The target is an OmpA-like domain-containing protein from bacteria; domains of this family are best known for gripping the cell wall. Without any laboratory measurement, the structures were modelled, and each effect was called from a structure prediction model's score for the interface.

Target sequence: MGVIRQISQVLQQESGMNLKIVGHTDADGSDENNLALSQKRAEAVKNALVSVYGIDANRLRAEGKGETEPVADNTTTDGKAQNRRVEFIKI

Starting design, a nanobody: QVQLQESGGGLVQPGGSLRLSCAASGSLSGIDGMGWYRQAPGKQRELVAAIFSESATLYADSVKGRFTISRDNAKNTVYLQMNSLKPEDTAVYYCTAMDLGSGGNYWGQGTQVTVSS

Residues are numbered sequentially along each chain, not by an antibody scheme.

In the model, the starting design sat against the target's first helix and a nearby strand. The binder's Phe52, in CDR2, lay on the target's Gln6, Ile7 and Val10, while Ser53 and Asp32 hydrogen-bonded to Gln6. Further along CDR2, Thr57 and Tyr59 paired backbone to backbone with the target strand at Phe88 and Lys90, and Leu58 rested on Leu19 and Phe88. Framework residues held the edges: Tyr37 bonded to the target's Glu14, Asp61 paired with Lys90, and Lys64 formed a salt bridge with Glu87. CDR3 reached the helix through Met98 on Gln9, Leu100 on Arg5, and Gly103 and Asn105 bonded to Gln13.

## Mutant 1: Gly33→Lys and Phe52→Gly

Predicted affinity was much lower, so the starting design remained the best design so far. Gly33, in CDR1, had only grazed the target's Gln6, but Phe52 had covered Gln6, Ile7 and Val10. The model could not place either new residue reliably. Glycine has no side chain to cover that greasy patch, which probably contributed, though the added lysine may have hurt too.

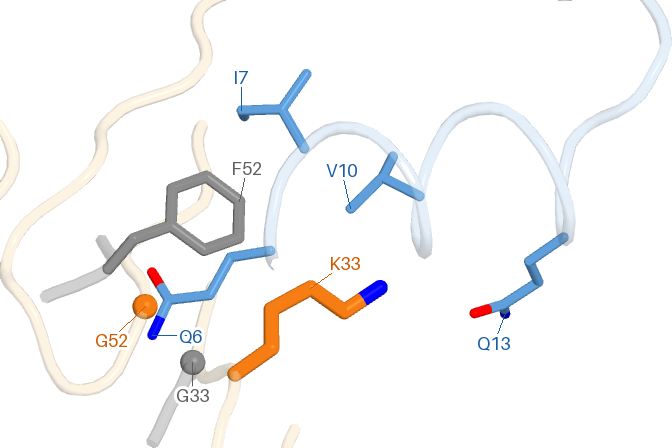
Close-up of Phe52→Gly and Gly33→Lys, with the old side chains gray, the new ones orange, and the target's Gln6, Ile7, Val10 and Gln13 blue. Here and below, any dashes link polar atoms that lie close in one sampled model; a bond that most other predictions lack is treated as absent in the text.

## Mutant 2: Ser53→Phe and Tyr59→Ser

This pair also gave a much lower predicted affinity and was dropped. In CDR2, Ser53 had bonded to the target's Gln6 through both its backbone and its side chain, and Tyr59 had paired by backbone with Phe88 and Lys90. Neither replacement settled into a dependable position. Phenylalanine cannot repeat serine's side-chain hydrogen bond, a likely part of the loss, but the two mutations were not separated.

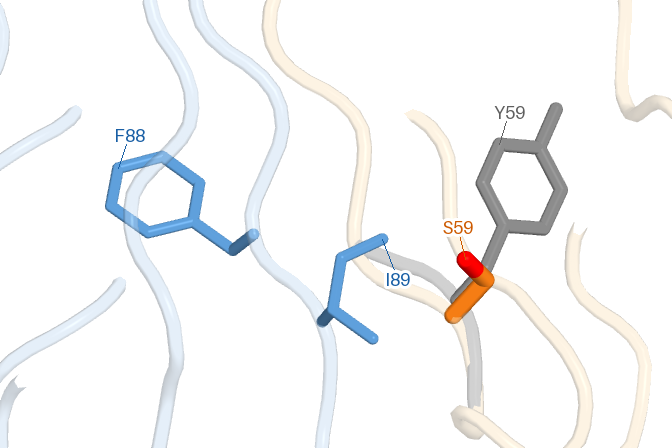
Close-up of Tyr59→Ser beside the target's Phe88 and Ile89.

## Mutant 3: Asp32→Ile and Gly103→Leu

The predicted affinity was lower, and the starting design still led. Asp32, in CDR1, had hydrogen-bonded to the target's Gln6, and Gly103, in CDR3, had used its backbone to bond to Gln13. Both contacts became uncertain in the mutant. Isoleucine's side chain cannot form hydrogen bonds, so it may suit polar Gln6 poorly; which mutation mattered more is unknown.

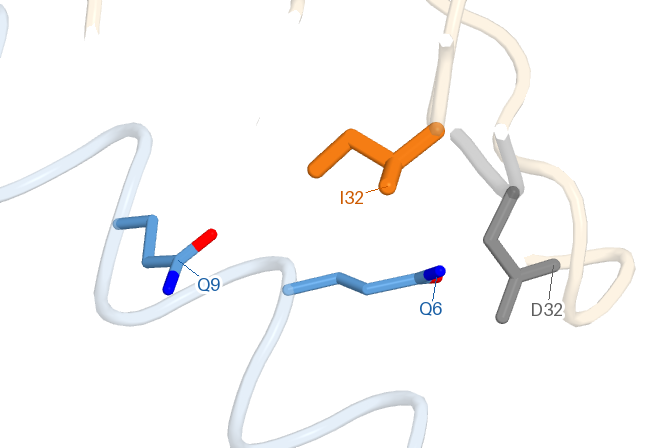
Close-up of Asp32→Ile near the target's Gln6 and Gln9.

## Mutant 4: Leu58→Arg and Tyr59→His

Together these CDR2 mutations made predicted affinity much lower, and they were not kept. Leu58 had rested on the target's Leu19 and Phe88, next to the backbone pairing of Tyr59. The model gave no trustworthy placement for arginine or histidine. A charged side chain is probably costly against two hydrophobic residues, although the change at Tyr59 may share the blame.

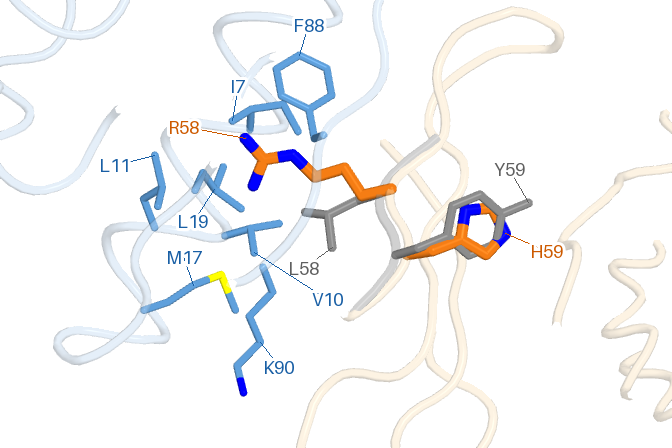
Close-up of Leu58→Arg and Tyr59→His, laid onto the earlier design's pose, with the target's Ile7, Val10, Leu11, Met17, Leu19, Phe88 and Lys90.

## Mutant 5: Phe52→Leu

With this single mutation, predicted affinity was higher, and the mutant became the best design so far. Leu52 kept its hold on the target's Gln6 and Ile7 but gave up Val10. Around it, the binder's Glu54 gained contact with Gly2 and a backbone hydrogen bond to Gln6, and Leu47 reached Lys90. Asp32 lost its contacts with Gln6, as did Ser53's backbone. Leucine is still hydrophobic but smaller, which may have let the neighbouring residues settle closer.

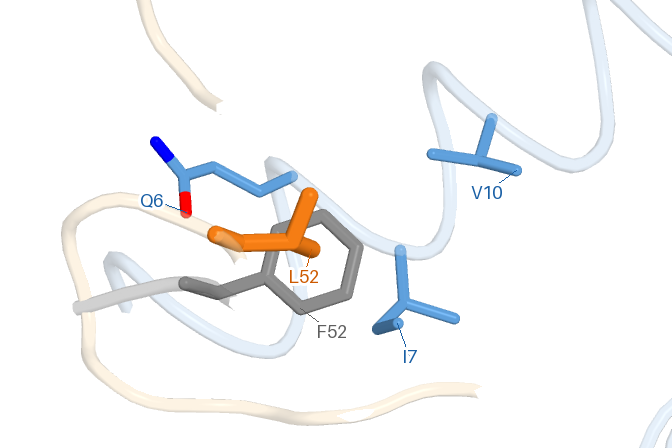
Close-up of Phe52→Leu against the target's Gln6, Ile7 and Val10.

## Mutant 6: Thr57→Ile and Gly103→Gln

Predicted affinity was higher again, and both mutations were carried forward. At the edge of CDR2, Ile57 lightly touched the target's Glu87 as well as Phe88, where Thr57 had met only Phe88. In CDR3, Gln103 stayed in slight contact with Gln13, much as glycine had. Nearby, Ala56 moved from Val3 to Ile7, and Leu58 also gained Ile7. The extra hydrophobic surface of isoleucine may have helped, but the pair was never split.

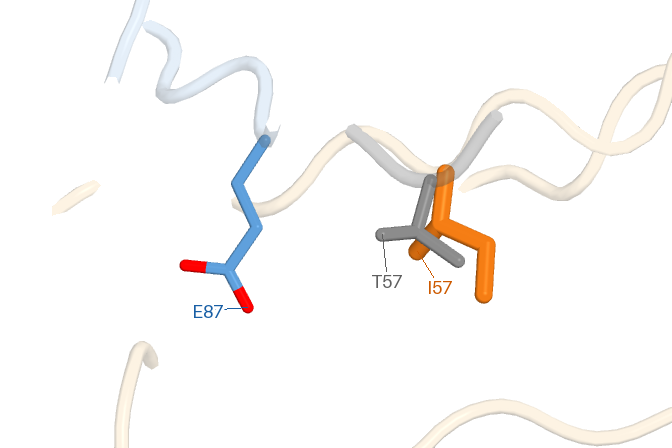
Close-up of Thr57→Ile near the target's Glu87.

## Mutant 7: Asp99→Asn and Gly101→Val

Here predicted affinity was lower, leaving the previous mutant in front. Both positions are in CDR3. Asp99 had lightly touched the target's Gln13, a contact Asn99 did not hold, while Val101 grazed Gln9 just as glycine had. Asp32 also lost a backbone bond to Gln6. These small shifts do not show which mutation was responsible.

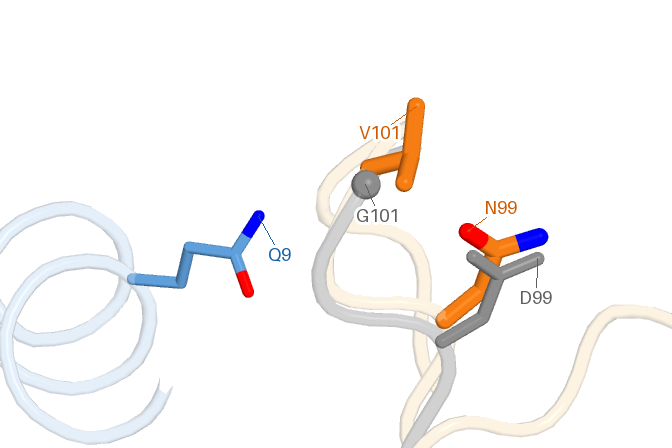
Close-up of Gly101→Val and Asp99→Asn near the target's Gln9.

## Mutant 8: Ile57→Phe and Tyr59→Glu

Predicted affinity dropped a long way, and the mutant was set aside. Ile57 had only skimmed the target's Glu87 and Phe88, whereas Tyr59 had held Phe88 and Lys90 by backbone pairing. Neither new residue could be positioned with confidence. Glutamate replaces a large aromatic ring with a negative charge, a plausible source of trouble, but phenylalanine's added bulk cannot be excluded.

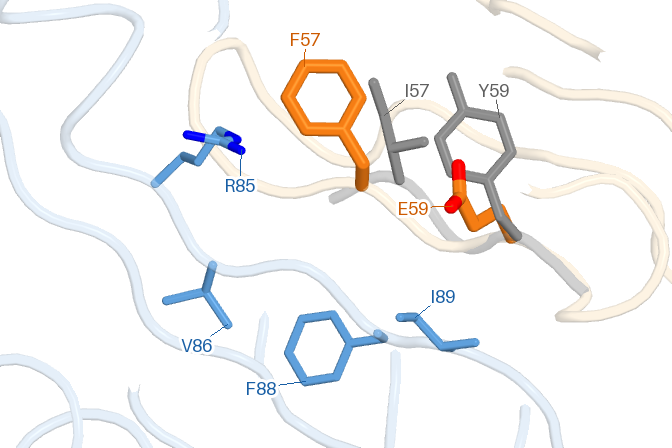
Close-up of Tyr59→Glu and Ile57→Phe near the target's Arg85, Val86, Phe88 and Ile89.

## Mutant 9: Leu52→Arg and Ala56→Pro

The result was a much lower predicted affinity, with no change to the best design so far. Leu52 had covered the target's Gln6 and Val10, and Ala56 had sat on Ile7 and Phe88. Both placements became unreliable. Arginine's charge is a poor match for hydrophobic Val10, and proline's rigidity may have disturbed the loop; the mutant cannot apportion the damage.

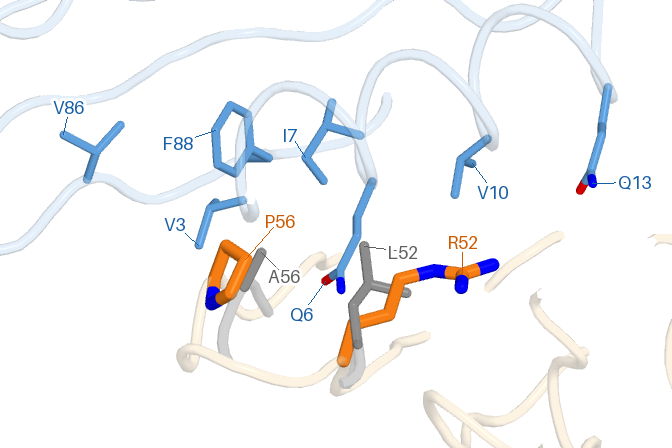
Close-up of Leu52→Arg and Ala56→Pro with the target's Val3, Gln6, Ile7, Val10, Gln13, Val86 and Phe88.

## Mutant 10: Gly101→Val

Alone, this CDR3 mutation made predicted affinity much lower, and it was rejected. Gly101 had merely brushed the target's Gln9, so little direct contact was at stake, yet valine had no dependable position. Valine is bulkier and less flexible than glycine, and the loop probably has little tolerance for that here.

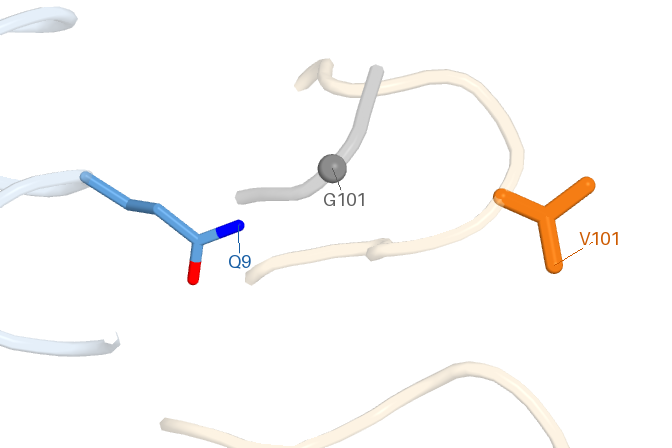
Close-up of Gly101→Val, laid onto the earlier design's pose, near the target's Gln9.

## Mutant 11: Tyr59→Glu and Gly101→Leu

Much lower predicted affinity followed, and neither mutation was retained. Tyr59 had paired with the target's Phe88 and Lys90, and Gly101 had lain lightly against Gln9. The model was unsure of both replacements. Losing the tyrosine ring and adding bulk at Gly101 are each plausible causes, and they remain entangled.

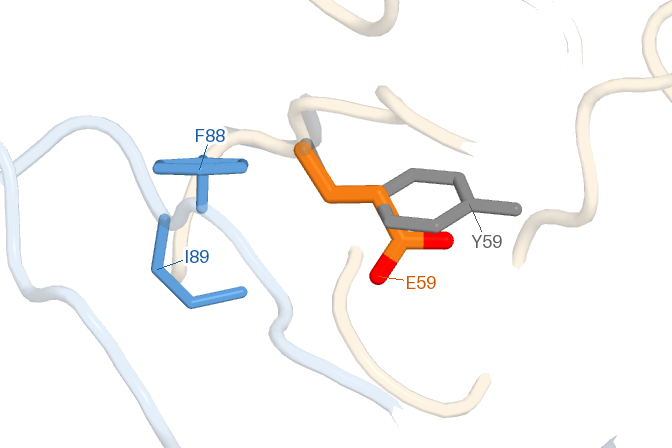
Close-up of Tyr59→Glu, laid onto the earlier design's pose, near the target's Phe88 and Ile89.

## Mutant 12: Leu52→Phe and Gly104→Asp

This mutant's predicted affinity was much lower, so Leu52 stayed. Phe52 lay on the target's Ile7 and Val10 but no longer on Gln6. Leu47 lost Lys90, Leu58 lost Ile7, and Ala56 gained Val3. In CDR3, Asp104 gave up glycine's faint contact with Gln13. The larger phenylalanine may have pushed its neighbours out of place, though Asp104 could also have contributed.

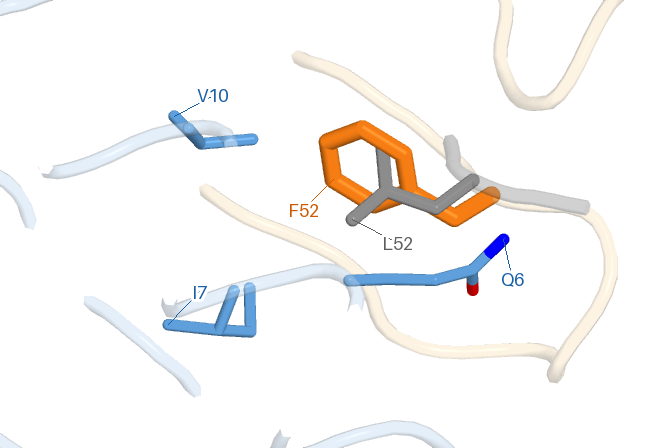
Close-up of Leu52→Phe against the target's Gln6, Ile7 and Val10.

## Mutant 13: Leu52→Tyr and Leu100→Trp

Again predicted affinity was much lower, and the pair was abandoned. Leu52 had covered the target's Gln6 and Val10; Leu100, in CDR3, had covered Gln9 and Val10. Neither aromatic replacement found a convincing place. Both are larger than leucine, so crowding is a reasonable guess, without showing which one caused it.

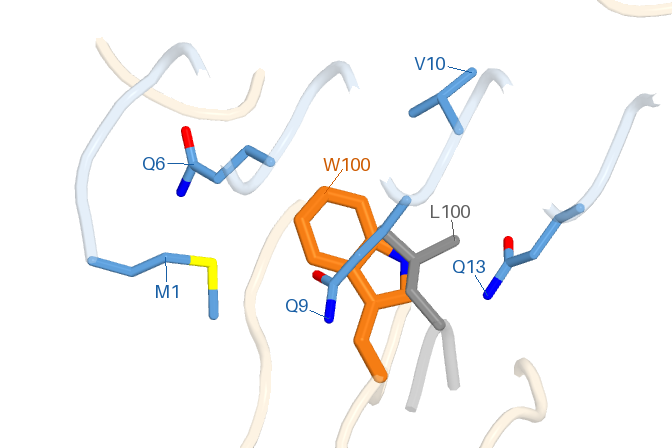
Close-up of Leu100→Trp with the target's Met1, Gln6, Gln9, Val10 and Gln13.

## Mutant 14: Ser55→Gly and Asp99→Asn

Predicted affinity was higher, making this the new best design so far, with both mutations carried forward. Position 55, in CDR2, had no lasting contact with the target before or after. In CDR3, Asn99 gained a backbone hydrogen bond to Gln13, where Asp99 had only touched it. Because the backbone makes that bond, the side chain's role is indirect at most, and the contacts leave the gain partly unexplained.

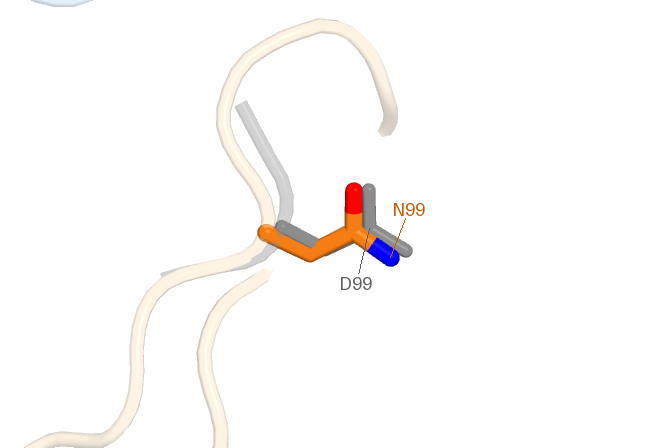
Close-up of Asp99→Asn, with no target residue near enough to be drawn.

## Mutant 15: Leu58→Met and Leu100→Thr

Predicted affinity was lower, and the mutant was not adopted. Met58 actually touched more of the target, adding Val10, Met17 and Leu19 to Ile7 and Phe88. Thr100 gained a hydrogen bond to Gln9 and contact with Gln13, but lost Gln6 and Val10. Swapping a hydrophobic side chain for a smaller polar one may have cost more than the new bond returned, though methionine's part is unclear.

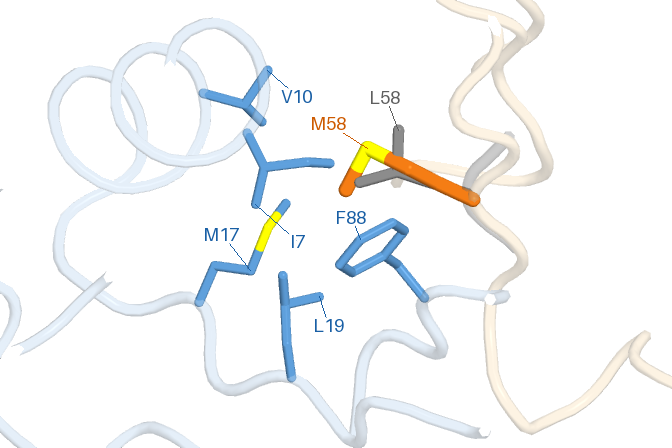
Close-up of Leu58→Met with the target's Ile7, Val10, Met17, Leu19 and Phe88.

## Mutant 16: Ile57→Pro and Ser102→Asp

These two mutations left predicted affinity much lower, and they were discarded. Ile57 had paired backbone to backbone with the target's Phe88, while Ser102, in CDR3, had lightly met Gln13. Confidence in both positions vanished. Proline lacks the backbone hydrogen that other residues can offer for such pairing, a likely handicap, but Asp102 was not tested apart from it.

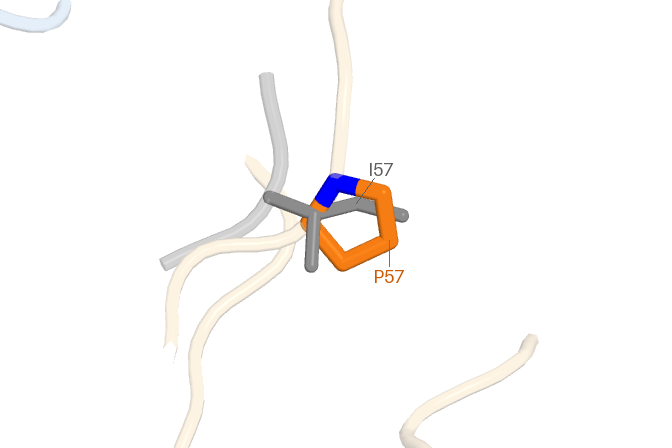
Close-up of Ile57→Pro, laid onto the earlier design's pose, with no target residue near enough to be drawn.

## The final design

The best design overall was mutant 14, which carries Phe52→Leu, Ser55→Gly, Thr57→Ile, Asp99→Asn and Gly103→Gln. Its predicted affinity was much higher than the starting design's, and its modelled interface was confident.

Final design: QVQLQESGGGLVQPGGSLRLSCAASGSLSGIDGMGWYRQAPGKQRELVAAILSEGAILYADSVKGRFTISRDNAKNTVYLQMNSLKPEDTAVYYCTAMNLGSQGNYWGQGTQVTVSS

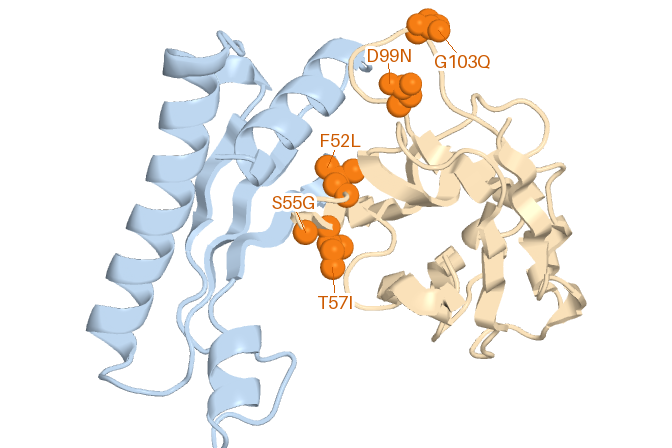
The whole final complex, with the target pale blue, the binder pale orange, and the side chains that differ from the start shown as orange spheres.

## What this target wants from a binder

The predictions favor a hydrophobic CDR2 against the target's helix and strand. Position 52 is the clearest case: leucine alone improved on phenylalanine, while glycine, arginine, phenylalanine and tyrosine all appeared in much weaker mutants, each with a partner mutation. A medium-sized, uncharged side chain seems to fit best. Leu58 and Ala56 cover Ile7 and Phe88, and charge at 58 or proline at 56 looks risky.

Tyr59 is best left alone, since serine, histidine and glutamate all came with large losses, though never singly. Isoleucine suits position 57, where the backbone pairs with Phe88; phenylalanine and proline fared badly there in company. Ser53 offers a small polar side chain for Gln6, while Asp32's bond to Gln6 seems dispensable, as the design improved after losing it.

In CDR3, Gly101 should stay small: valine alone was harmful. Leucine is favored at 100 over tryptophan or threonine, with the doubt that paired mutations bring. Asparagine at 99 and glutamine at 103 are compatible with the best design, but neither has proven its own worth. At the edges, Tyr37 meets Glu14, Asp61 pairs with Lys90, and positively charged Lys64 answers negatively charged Glu87. None of those three was mutated, so their importance is inferred from contacts alone.